# Editing a minibinder against a CARD domain-containing protein

The target is a CARD domain-containing protein from Percomorphaceae.

Target sequence: MLFTVRTEFIDSVSECVLNKLLDKLLEQHVINDQEMESVRSQQSRADKARDVIDTVRRKGNEASSLLISALCEEDRCLSKELNLTLYLRVCRNTFRVQY

Starting binder sequence: SKEEALFLEVLLGISMIAGRNKSNPILKKFHDFLDRQSETANAKQMKDVMFKYIKKHPEVIEALKKNVSTENLRIAYEKMKEMLKKWLKENQ

Folding the sequences together gives this model.
């Protein structure tokens, strides 16, 4: 999942936003400490973003929706450009996993 | 379900194409329709209303095609067309 926005996420997300996303994903148990360390070991912002989104994609649809929700909270401009609010509303109506 | 997850990925791509190209009145109307429906629709309902809209307004297909900007959006567009063809066959 998330293949559609993968390139835009990698190209557009800032390192500041990435750090905030990592913190939220760890807090919500979407990623573990080893995965966090893997991201932090990457040398470039783009490689860090790539590692984050691909790790989350491997974990399935619920993990993917949590990343998108965190991104909407941390980067309003990108979320508007990617139309993420529309997507999240339909996800909420479908899965009921964000109670 | 796997079908729901696949459509949601297509929906994300299609809505992004439309949302980026609101200067095109065809895509603006389509986007505003999807946005309004998203308030209450689940994935299955959203699939039905989106494809009913496209059936009634076939010019949306060409407008989307002309505004695909990335390989991942092209993949989403092609998957949407495949799903639409199946949907039309099922909903004669």
């Amino acid at each position: 999942m998330l293949f559609t926005v993968r390139t835009e996420f990698i190209d557009s997300v800032s390192e500041c936003v990435l750090n905030k996303l990592l913190d939220k994903l760890l807090e919500q148990h979407v990623i573990n400490d080893q995965e966090m360390e893997s991201v932090r070991s990457q040398q470039s912002r783009a490689d860090k973003a790539r590692d984050v989104i691909d790790t989350v994609r491997r974990k399935g649809n619920e993990a993917s929706s949590l990343l998108i929700s965190a991104l909407c909270e941390e980067d309003r401009c990108l979320s508007k450009e990617l139309n993420l609010t529309l997507y999240l509303r339909v996800c909420r109506n479908t899965f009921r996993v964000q109670y | 379900s796997k079908e729901e997850a696949l459509f949601l990925e297509v929906l994300l791509g299609i809505s992004m194409i439309a949302g980026r190209n609101k200067s095109n009145p065809i895509l603006k109307k389509f986007h505003d329709f999807l946005d309004r429906q998203s308030e209450t629709a689940n994935a299955k309902q959203m699939k039905d209303v989106m494809f009913k809209y496209i059936k009634k307004h076939p010019e949306v297909i060409e407008a989307l095609k002309k505004n695909v900007s990335t390989e991942n959006l092209r993949i989403a567009y092609e998957k949407m067309k495949e799903m639409l063809k199946k949907w039309l066959k099922e909903n004669q």

All structures here, and all effects of edits on binding, are computed rather than measured.

## Step 1: Glu9Pro and Gly19Asn

In the binder's first helix, Glu9 lies against target Met1 and Phe3 and hydrogen-bonds to Leu2, Phe3 and Thr4, while Gly19 only grazes target Asn83. Replacing them with proline and asparagine is predicted to strengthen binding, and this design becomes the running best.

Pro9 keeps only the Met1 contact, but Asn19 rests on Asn83 and hydrogen-bonds to the backbone of target Lys80. That new bond may outweigh the losses, though neither edit is tested alone.

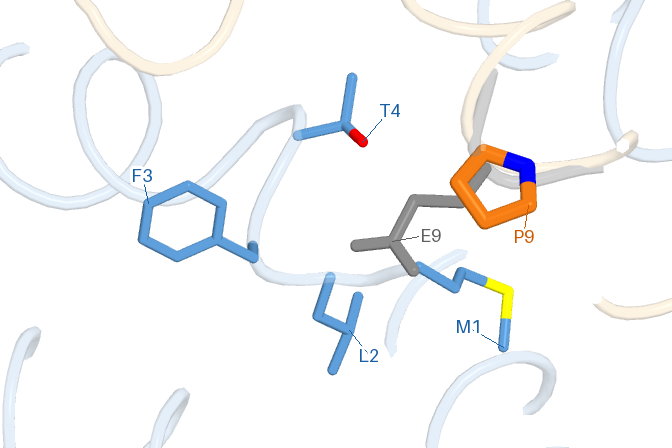
Glu9Pro beside target Met1 to Thr4, with the old side chain gray, the new one orange and target residues blue. Here and below, any dashes link polar atoms that lie close in one sampled model; a bond that most other predictions lack is treated as absent in the text.

## Step 2: Arg20Pro, Ala41Ser and Asn72His

Binder Arg20 forms a salt bridge with target Glu8, and Ala41, in a loop, makes a backbone hydrogen bond to target Asn93. Asn72, in the binder's fifth helix, meets target Phe3, Thr4 and Glu8. With all three edited, predicted binding is far weaker.

The variant cannot be placed reliably on the target. Proline is a plausible culprit, since it removes the positive charge and lacks the backbone NH that a helix uses.

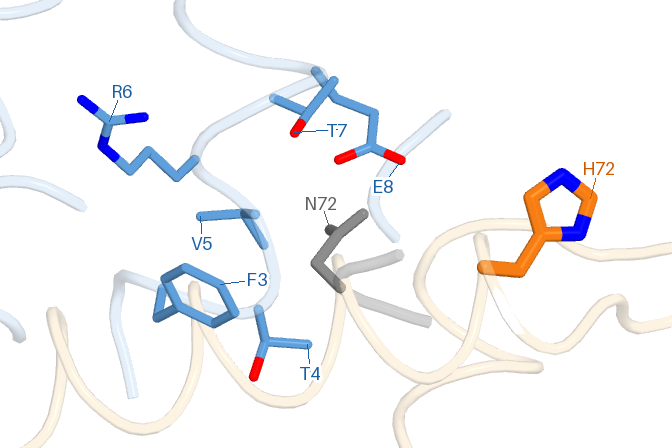
Asn72His near target Phe3, Thr4 and Glu8, with the variant laid onto the running best's pose.

## Step 3: Arg20Lys and Asn72Ser

Lysine replaces the binder arginine paired with target Glu8, and serine replaces the asparagine beside target Phe3, Thr4 and Glu8. The pair is predicted to be harmless but brings no gain, so the running best stands.

Lys20 preserves the salt bridge. Ser72 loses its hydrogen bond to Glu8 but keeps the other contacts, which suggests that this bond is dispensable.

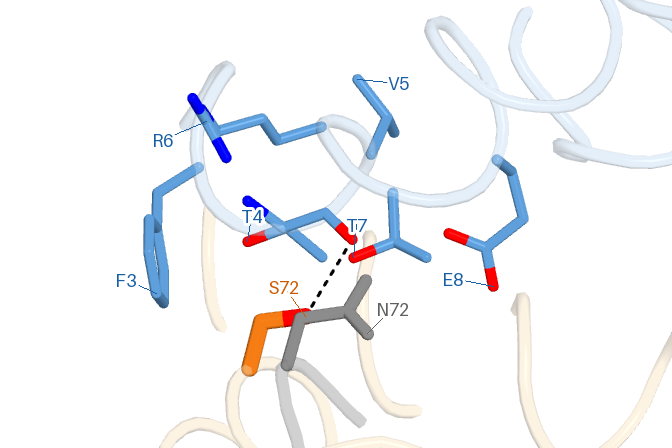
Asn72Ser beside target Phe3, Thr4 and Glu8.

## Step 4: Arg20Lys and Met46Val

The same lysine edit opposite target Glu8 now accompanies a change in the binder's third helix, where Met46 leans on target Val90. Predicted binding is about the same, and neither edit is kept.

Lys20 again pairs with Glu8, and Val46 still reaches Val90. Both positions seem to tolerate a substitute of similar chemistry.

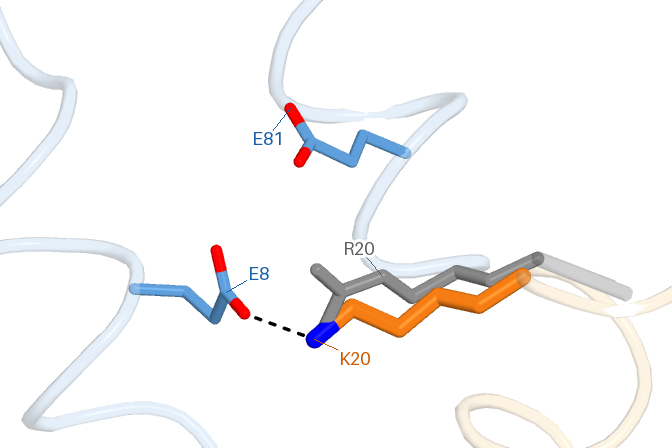
Arg20Lys with target Glu8 and Glu81.

## Step 5: Asn19Asp and Ser38Thr

Binder Asn19 bonds to the backbone of target Lys80. Ser38, in the second helix, touches target Leu86 and hydrogen-bonds to Arg89 and Asn93. The edited design is far inferior by the score.

Thr38 keeps those contacts and adds target Val90, whereas Asp19 loses the Lys80 bond. Aspartate's side chain cannot donate a hydrogen bond to a backbone carbonyl, which may explain the drop, although threonine's branch could also contribute.

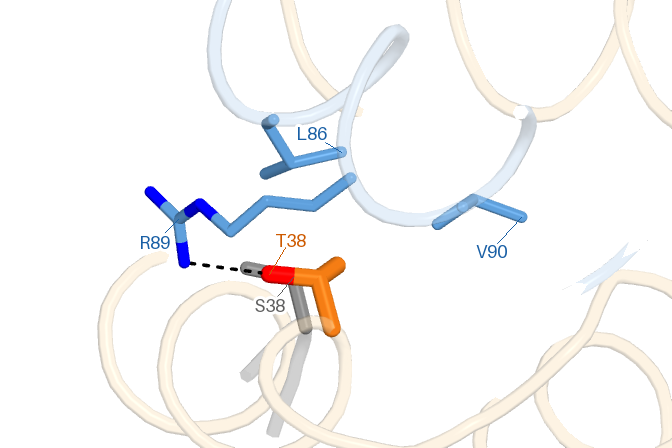
Ser38Thr among target Leu86, Arg89 and Val90.

## Step 6: Pro9Leu, Leu11Val and Glu39Met

In the running best, Pro9 touches target Met1, Leu11 sits against target Leu86 and Val90, and Glu39 forms a salt bridge with target Arg89. Together the three edits are predicted to weaken binding greatly.

No dependable complex emerges to show new contacts. Valine shortens a hydrophobic side chain and methionine removes a charge, so several losses may be adding up.

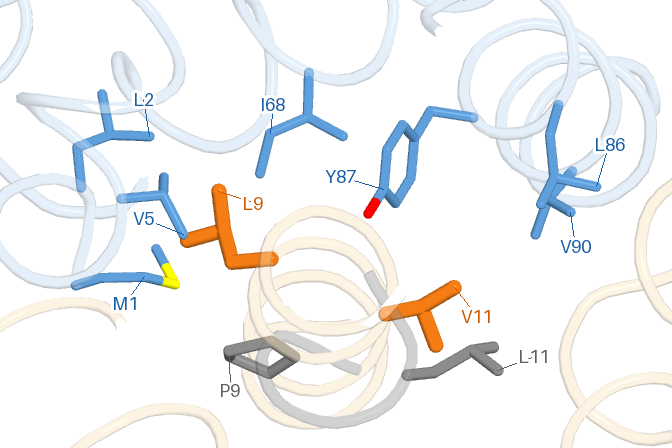
Pro9Leu and Leu11Val near target Met1, Leu86, Tyr87 and Val90.

## Step 7: Pro9Met and Thr40His

Binder Pro9, next to target Met1, becomes methionine, and Thr40, which brushes target Asn93 from the second helix, becomes histidine. Predicted binding is much weaker, leaving the running best unchanged.

How this variant sits on the target is uncertain. Both side chains grow, but no contacts are available to show which edit matters.

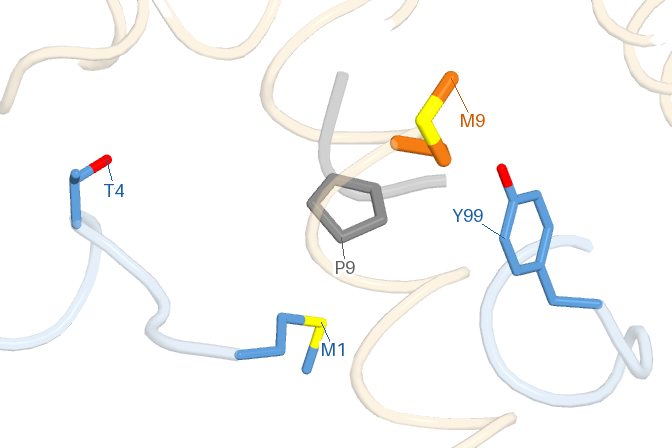
Pro9Met with target Met1, Thr4 and Tyr99.

## Step 8: Leu8Val and Leu12Met

Both leucines lie on the binder's first helix, Leu8 against target Tyr87, Cys91 and Phe95, and Leu12 against target Thr4, Val5 and Tyr87. By the score, the variant is level with the running best, and it is set aside.

Val8 trades its former partners for target Met1, while Met12 keeps its own and also reaches Met1. The longer, flexible methionine may compensate for the smaller valine.

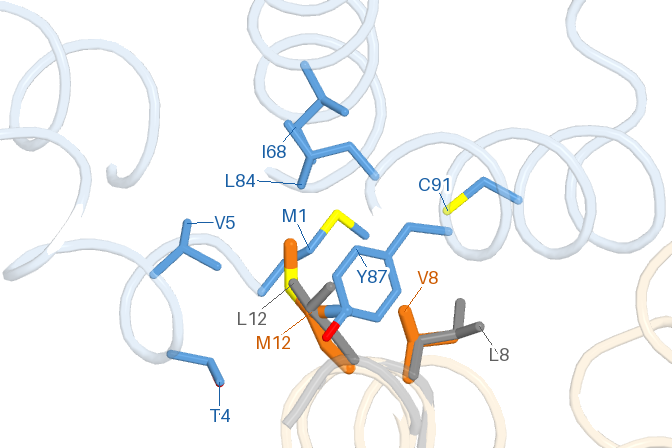
Leu12Met and Leu8Val among target Met1, Val5, Tyr87 and Cys91.

## Step 9: Ala5Glu and Lys79Glu

Ala5, early in the binder's first helix, just skims target Asn61, and Lys79, in the fifth, has no lasting contact with the target. Glutamate at both is predicted to be helpful, and the edits join the running best.

Glu5 makes only glancing contact with target Asn61 and Phe95, and binder Leu8 picks up target Val90. The more negative overall charge might matter, but the contacts do not clearly explain the gain.

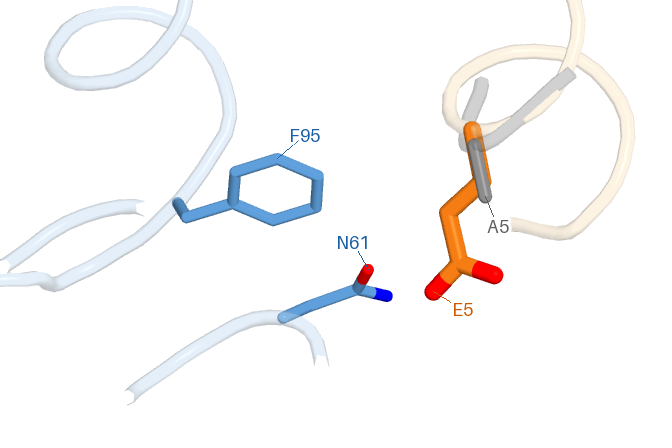
Ala5Glu near target Asn61 and Phe95.

## Step 10: Leu11Val and Met16Phe

Binder Leu11 covers target Leu86 and Val90, and Met16, further along the first helix, rests on target Leu82. Shrinking one and enlarging the other is predicted to be harmful.

Phe16 spreads over target Val5, Glu8 and Leu82, but Val11 loses Val90 and scarcely reaches Leu86. Leu11Val also featured in step 6, so leucine's reach probably matters, though the edit is never isolated.

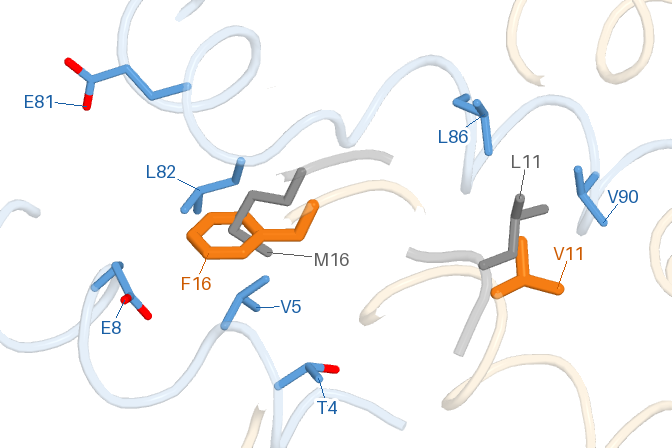
Met16Phe and Leu11Val with target Val5, Glu8, Leu82, Leu86 and Val90.

## Step 11: Ser15Phe and Leu73Tyr

Aromatic rings replace binder Ser15, which lies against target Leu86, and Leu73, at the fringe of target Glu8. The result is far inferior by the score.

The modelling finds no trustworthy arrangement of the two proteins. Ser15 sits close to the target's surface, so a likely explanation is that phenylalanine has no room there.

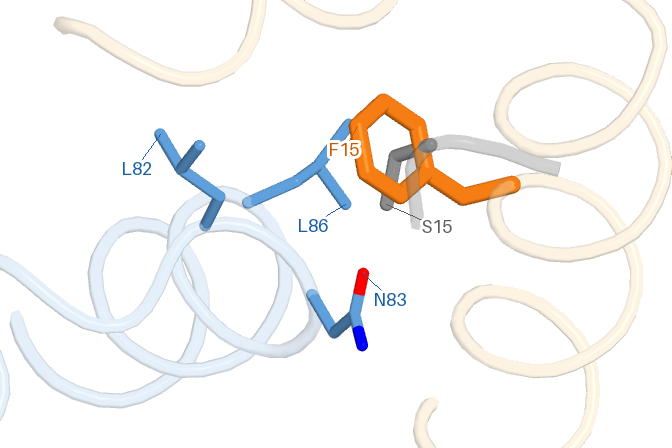
Ser15Phe facing target Leu82, Asn83 and Leu86.

## Step 12: Asn19Gln and Asn72Glu

Binder Asn19 hydrogen-bonds to the target backbone at Lys80, and Asn72 does so at Thr4 while also bonding to target Glu8. These two edits are predicted to weaken binding.

Gln19 keeps its bond and gains contact with target Glu81. Glu72 exchanges its hydrogen bonds for one to target Thr7 and brings a negative charge near Glu8. Repulsion there may cost more than the added contacts return.

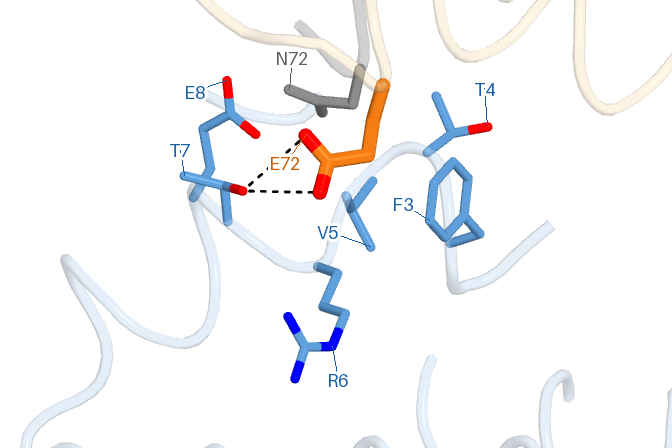
Asn72Glu beside target Phe3, Thr4, Thr7 and Glu8.

## Step 13: Met16Gln, Asn72Ala and Leu73His

Binder Met16 touches target Leu82, Asn72 engages target Phe3, Thr4 and Glu8, and Leu73 only skirts Glu8. With these edits the design is superior by the score and becomes the running best.

Gln16 stays against Leu82 and adds hydrogen bonds to its backbone and to Thr4. Ala72 still touches Phe3 and Thr4, His73 grazes Thr4, and binder Ser15 gains a hydrogen bond to target Asn83. Glutamine offers roughly methionine's reach with a polar tip, which may suit this site, but the credit belongs to the three edits together.

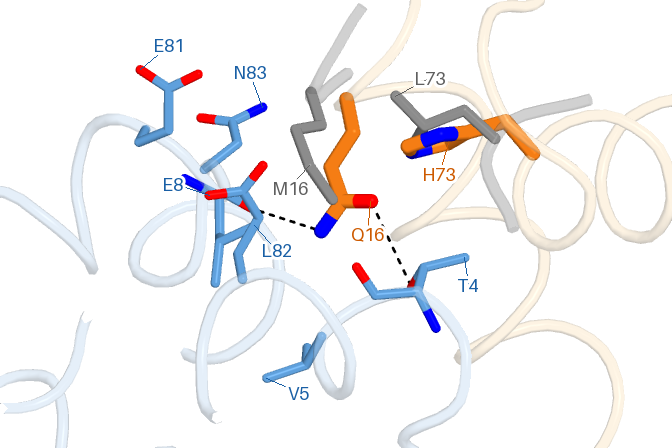
Met16Gln and Leu73His near target Thr4, Glu8 and Leu82.

## Step 14: Pro9Met and Asn42Thr

Methionine again replaces binder Pro9 beside target Met1, this time with an edit to loop residue Asn42, which contacts target Asn93 and Thr94. Predicted binding is essentially unchanged, and the edits are not carried forward.

Met9 hardly meets Met1, Thr42 retains only Thr94, and binder Arg20 loses its salt bridge. Methionine is thus tolerable here, so the drop in step 7 may reflect Thr40His or the different surrounding sequence.

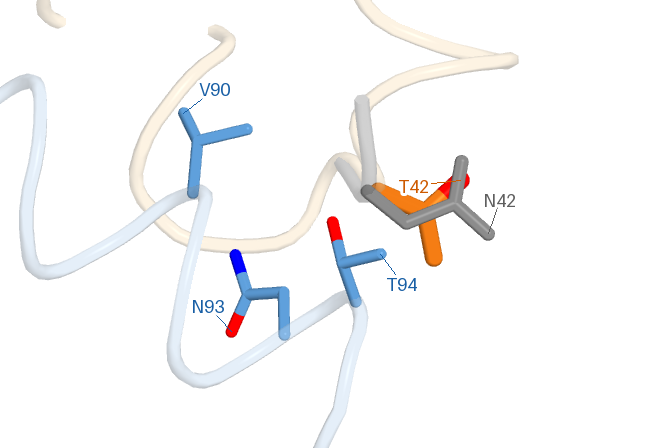
Asn42Thr with target Val90, Asn93 and Thr94.

## Step 15: Asn19Lys and Ser38Tyr

Larger side chains replace binder Asn19, by target Lys80 and Asn83, and Ser38, by target Leu86, Arg89 and Asn93. This combination is predicted to be harmful.

Lys19 preserves the asparagine's contacts. Tyr38 lies across target Thr85, Leu86 and Arg89 but no longer hydrogen-bonds to Arg89. The links from binder Gln16 to target Thr4 and from Arg20 to target Glu8 also disappear, perhaps because the ring shifts the binder.

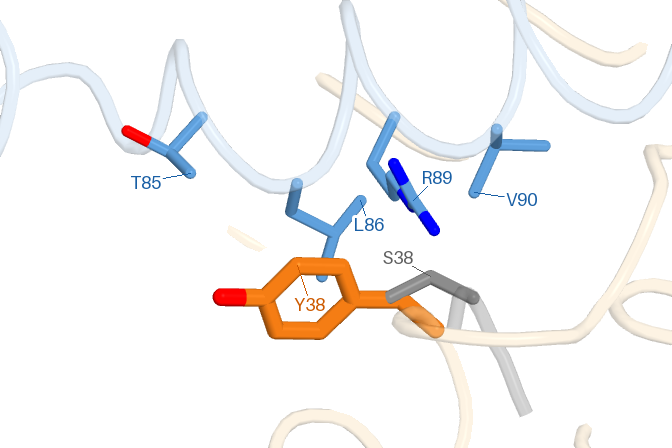
Ser38Tyr against target Thr85, Leu86, Arg89 and Val90.

## Step 16: Asn19Phe and Leu34Ala

Binder Asn19, the partner of target Lys80, becomes phenylalanine, and Leu34, a second-helix residue lightly touching target Leu86, becomes alanine. Predicted binding is weaker.

Ala34 remains at the margin of Leu86. Phe19 still meets target Asn83 but cannot hydrogen-bond to Lys80, and binder Ser15 loses its bond to Asn83. This loss of polar pairing is a plausible cause.

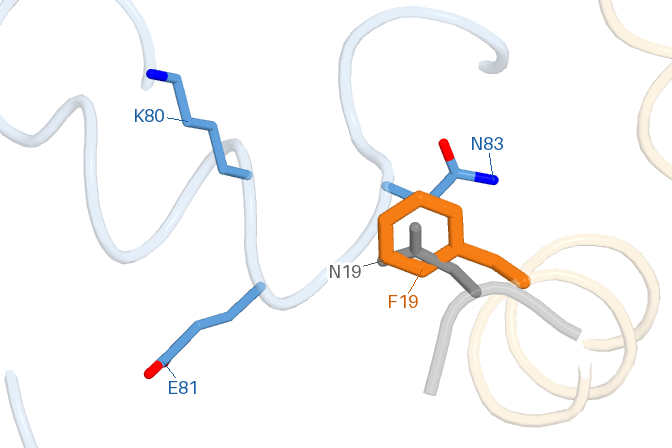
Asn19Phe near target Lys80, Glu81 and Asn83.

## Step 17: Glu4Lys and Asn42Gln

One edit reverses the charge of binder Glu4, which just reaches target Thr94. The other lengthens Asn42, next to target Asn93 and Thr94. The pair is predicted to weaken binding sharply.

The binder's placement is too uncertain to read contacts from. A preference for negative charge early in the first helix would agree with step 9, but glutamine could also fit the loop poorly.

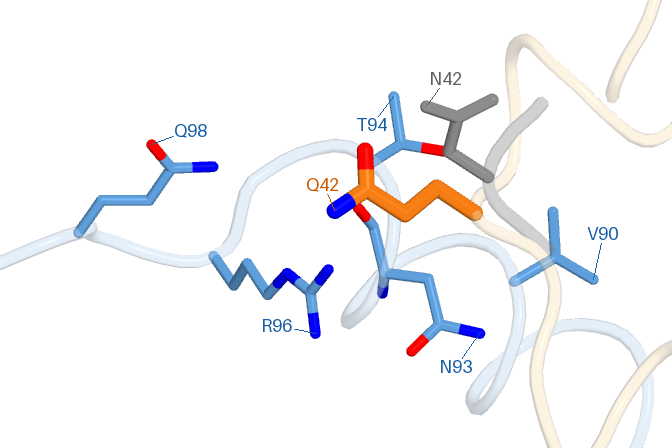
Asn42Gln near target Asn93 and Thr94, with the variant superimposed on the running best's pose.

## Step 18: Gly13Asn and Glu39Asp

Both binder positions are peripheral in the running best, Gly13 near target Thr4 and Glu39 near target Arg89 and Asn93. The variant is inferior by the score and is dropped.

Asn13 finds no consistent partner, and Asp39 stays marginal. However, binder Ala72 and Ile75 leave target Phe3, and Gln16 loses its bond to Thr4. Adding a side chain at position 13 may disturb how the binder's helices sit together.

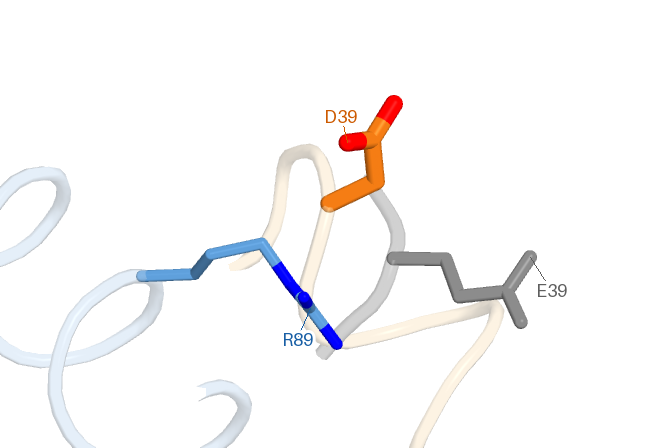
Glu39Asp beside target Arg89.

## The final design and what the target wants

The overall best is the design from step 13, carrying Ala5Glu, Glu9Pro, Met16Gln, Gly19Asn, Asn72Ala, Leu73His and Lys79Glu. Its predicted binding is far stronger than the starting design's, and its interface is modelled with confidence.

Final binder sequence: SKEEELFLPVLLGISQIANRNKSNPILKKFHDFLDRQSETANAKQMKDVMFKYIKKHPEVIEALKKNVSTEAHRIAYEEMKEMLKKWLKENQ

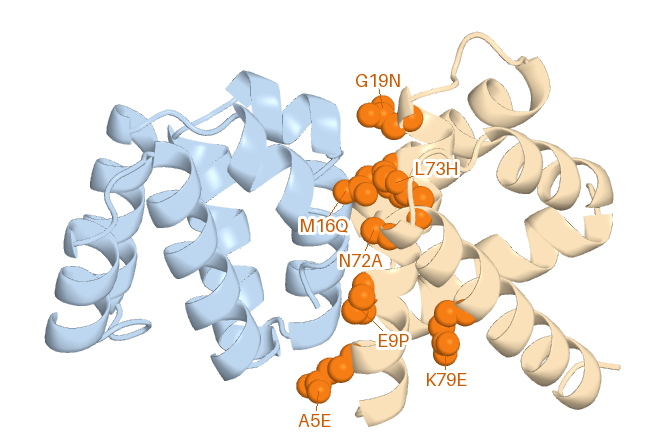
The final complex, with the target pale blue, the binder pale orange and side chains that differ from the start as orange spheres.

The predictions favor a hydrophobic center, with binder Leu8, Leu11, Leu12 and Met46 covering target Leu86, Tyr87, Val90, Cys91 and Phe95. Some hydrophobic substitutes appear tolerable at positions 8, 12 and 46, while position 11 seems to need leucine's length. Binder Pro9, Ala72 and Ile75 add nonpolar contact with the start of the target chain.

Around that center, they favor well-placed polar groups. The amides of binder Gln16 and Asn19 bond to the target backbone, and the small Ser15 and Ser38 bond to target Asn83 and Arg89. Binder Asp35 pairs with target Arg89, and Arg20 with target Glu8, where lysine also serves. Backbone hydrogen bonds tie binder Ala41 and Ala43 to target Asn93 and Thr94.

The predictions argue against larger residues at binder positions 13, 15 and 38, replacement of Asn19, proline at 20, lysine at 4, and glutamate or histidine at 72, where alanine or serine fits. Every step combines edits, so each of these preferences remains an inference.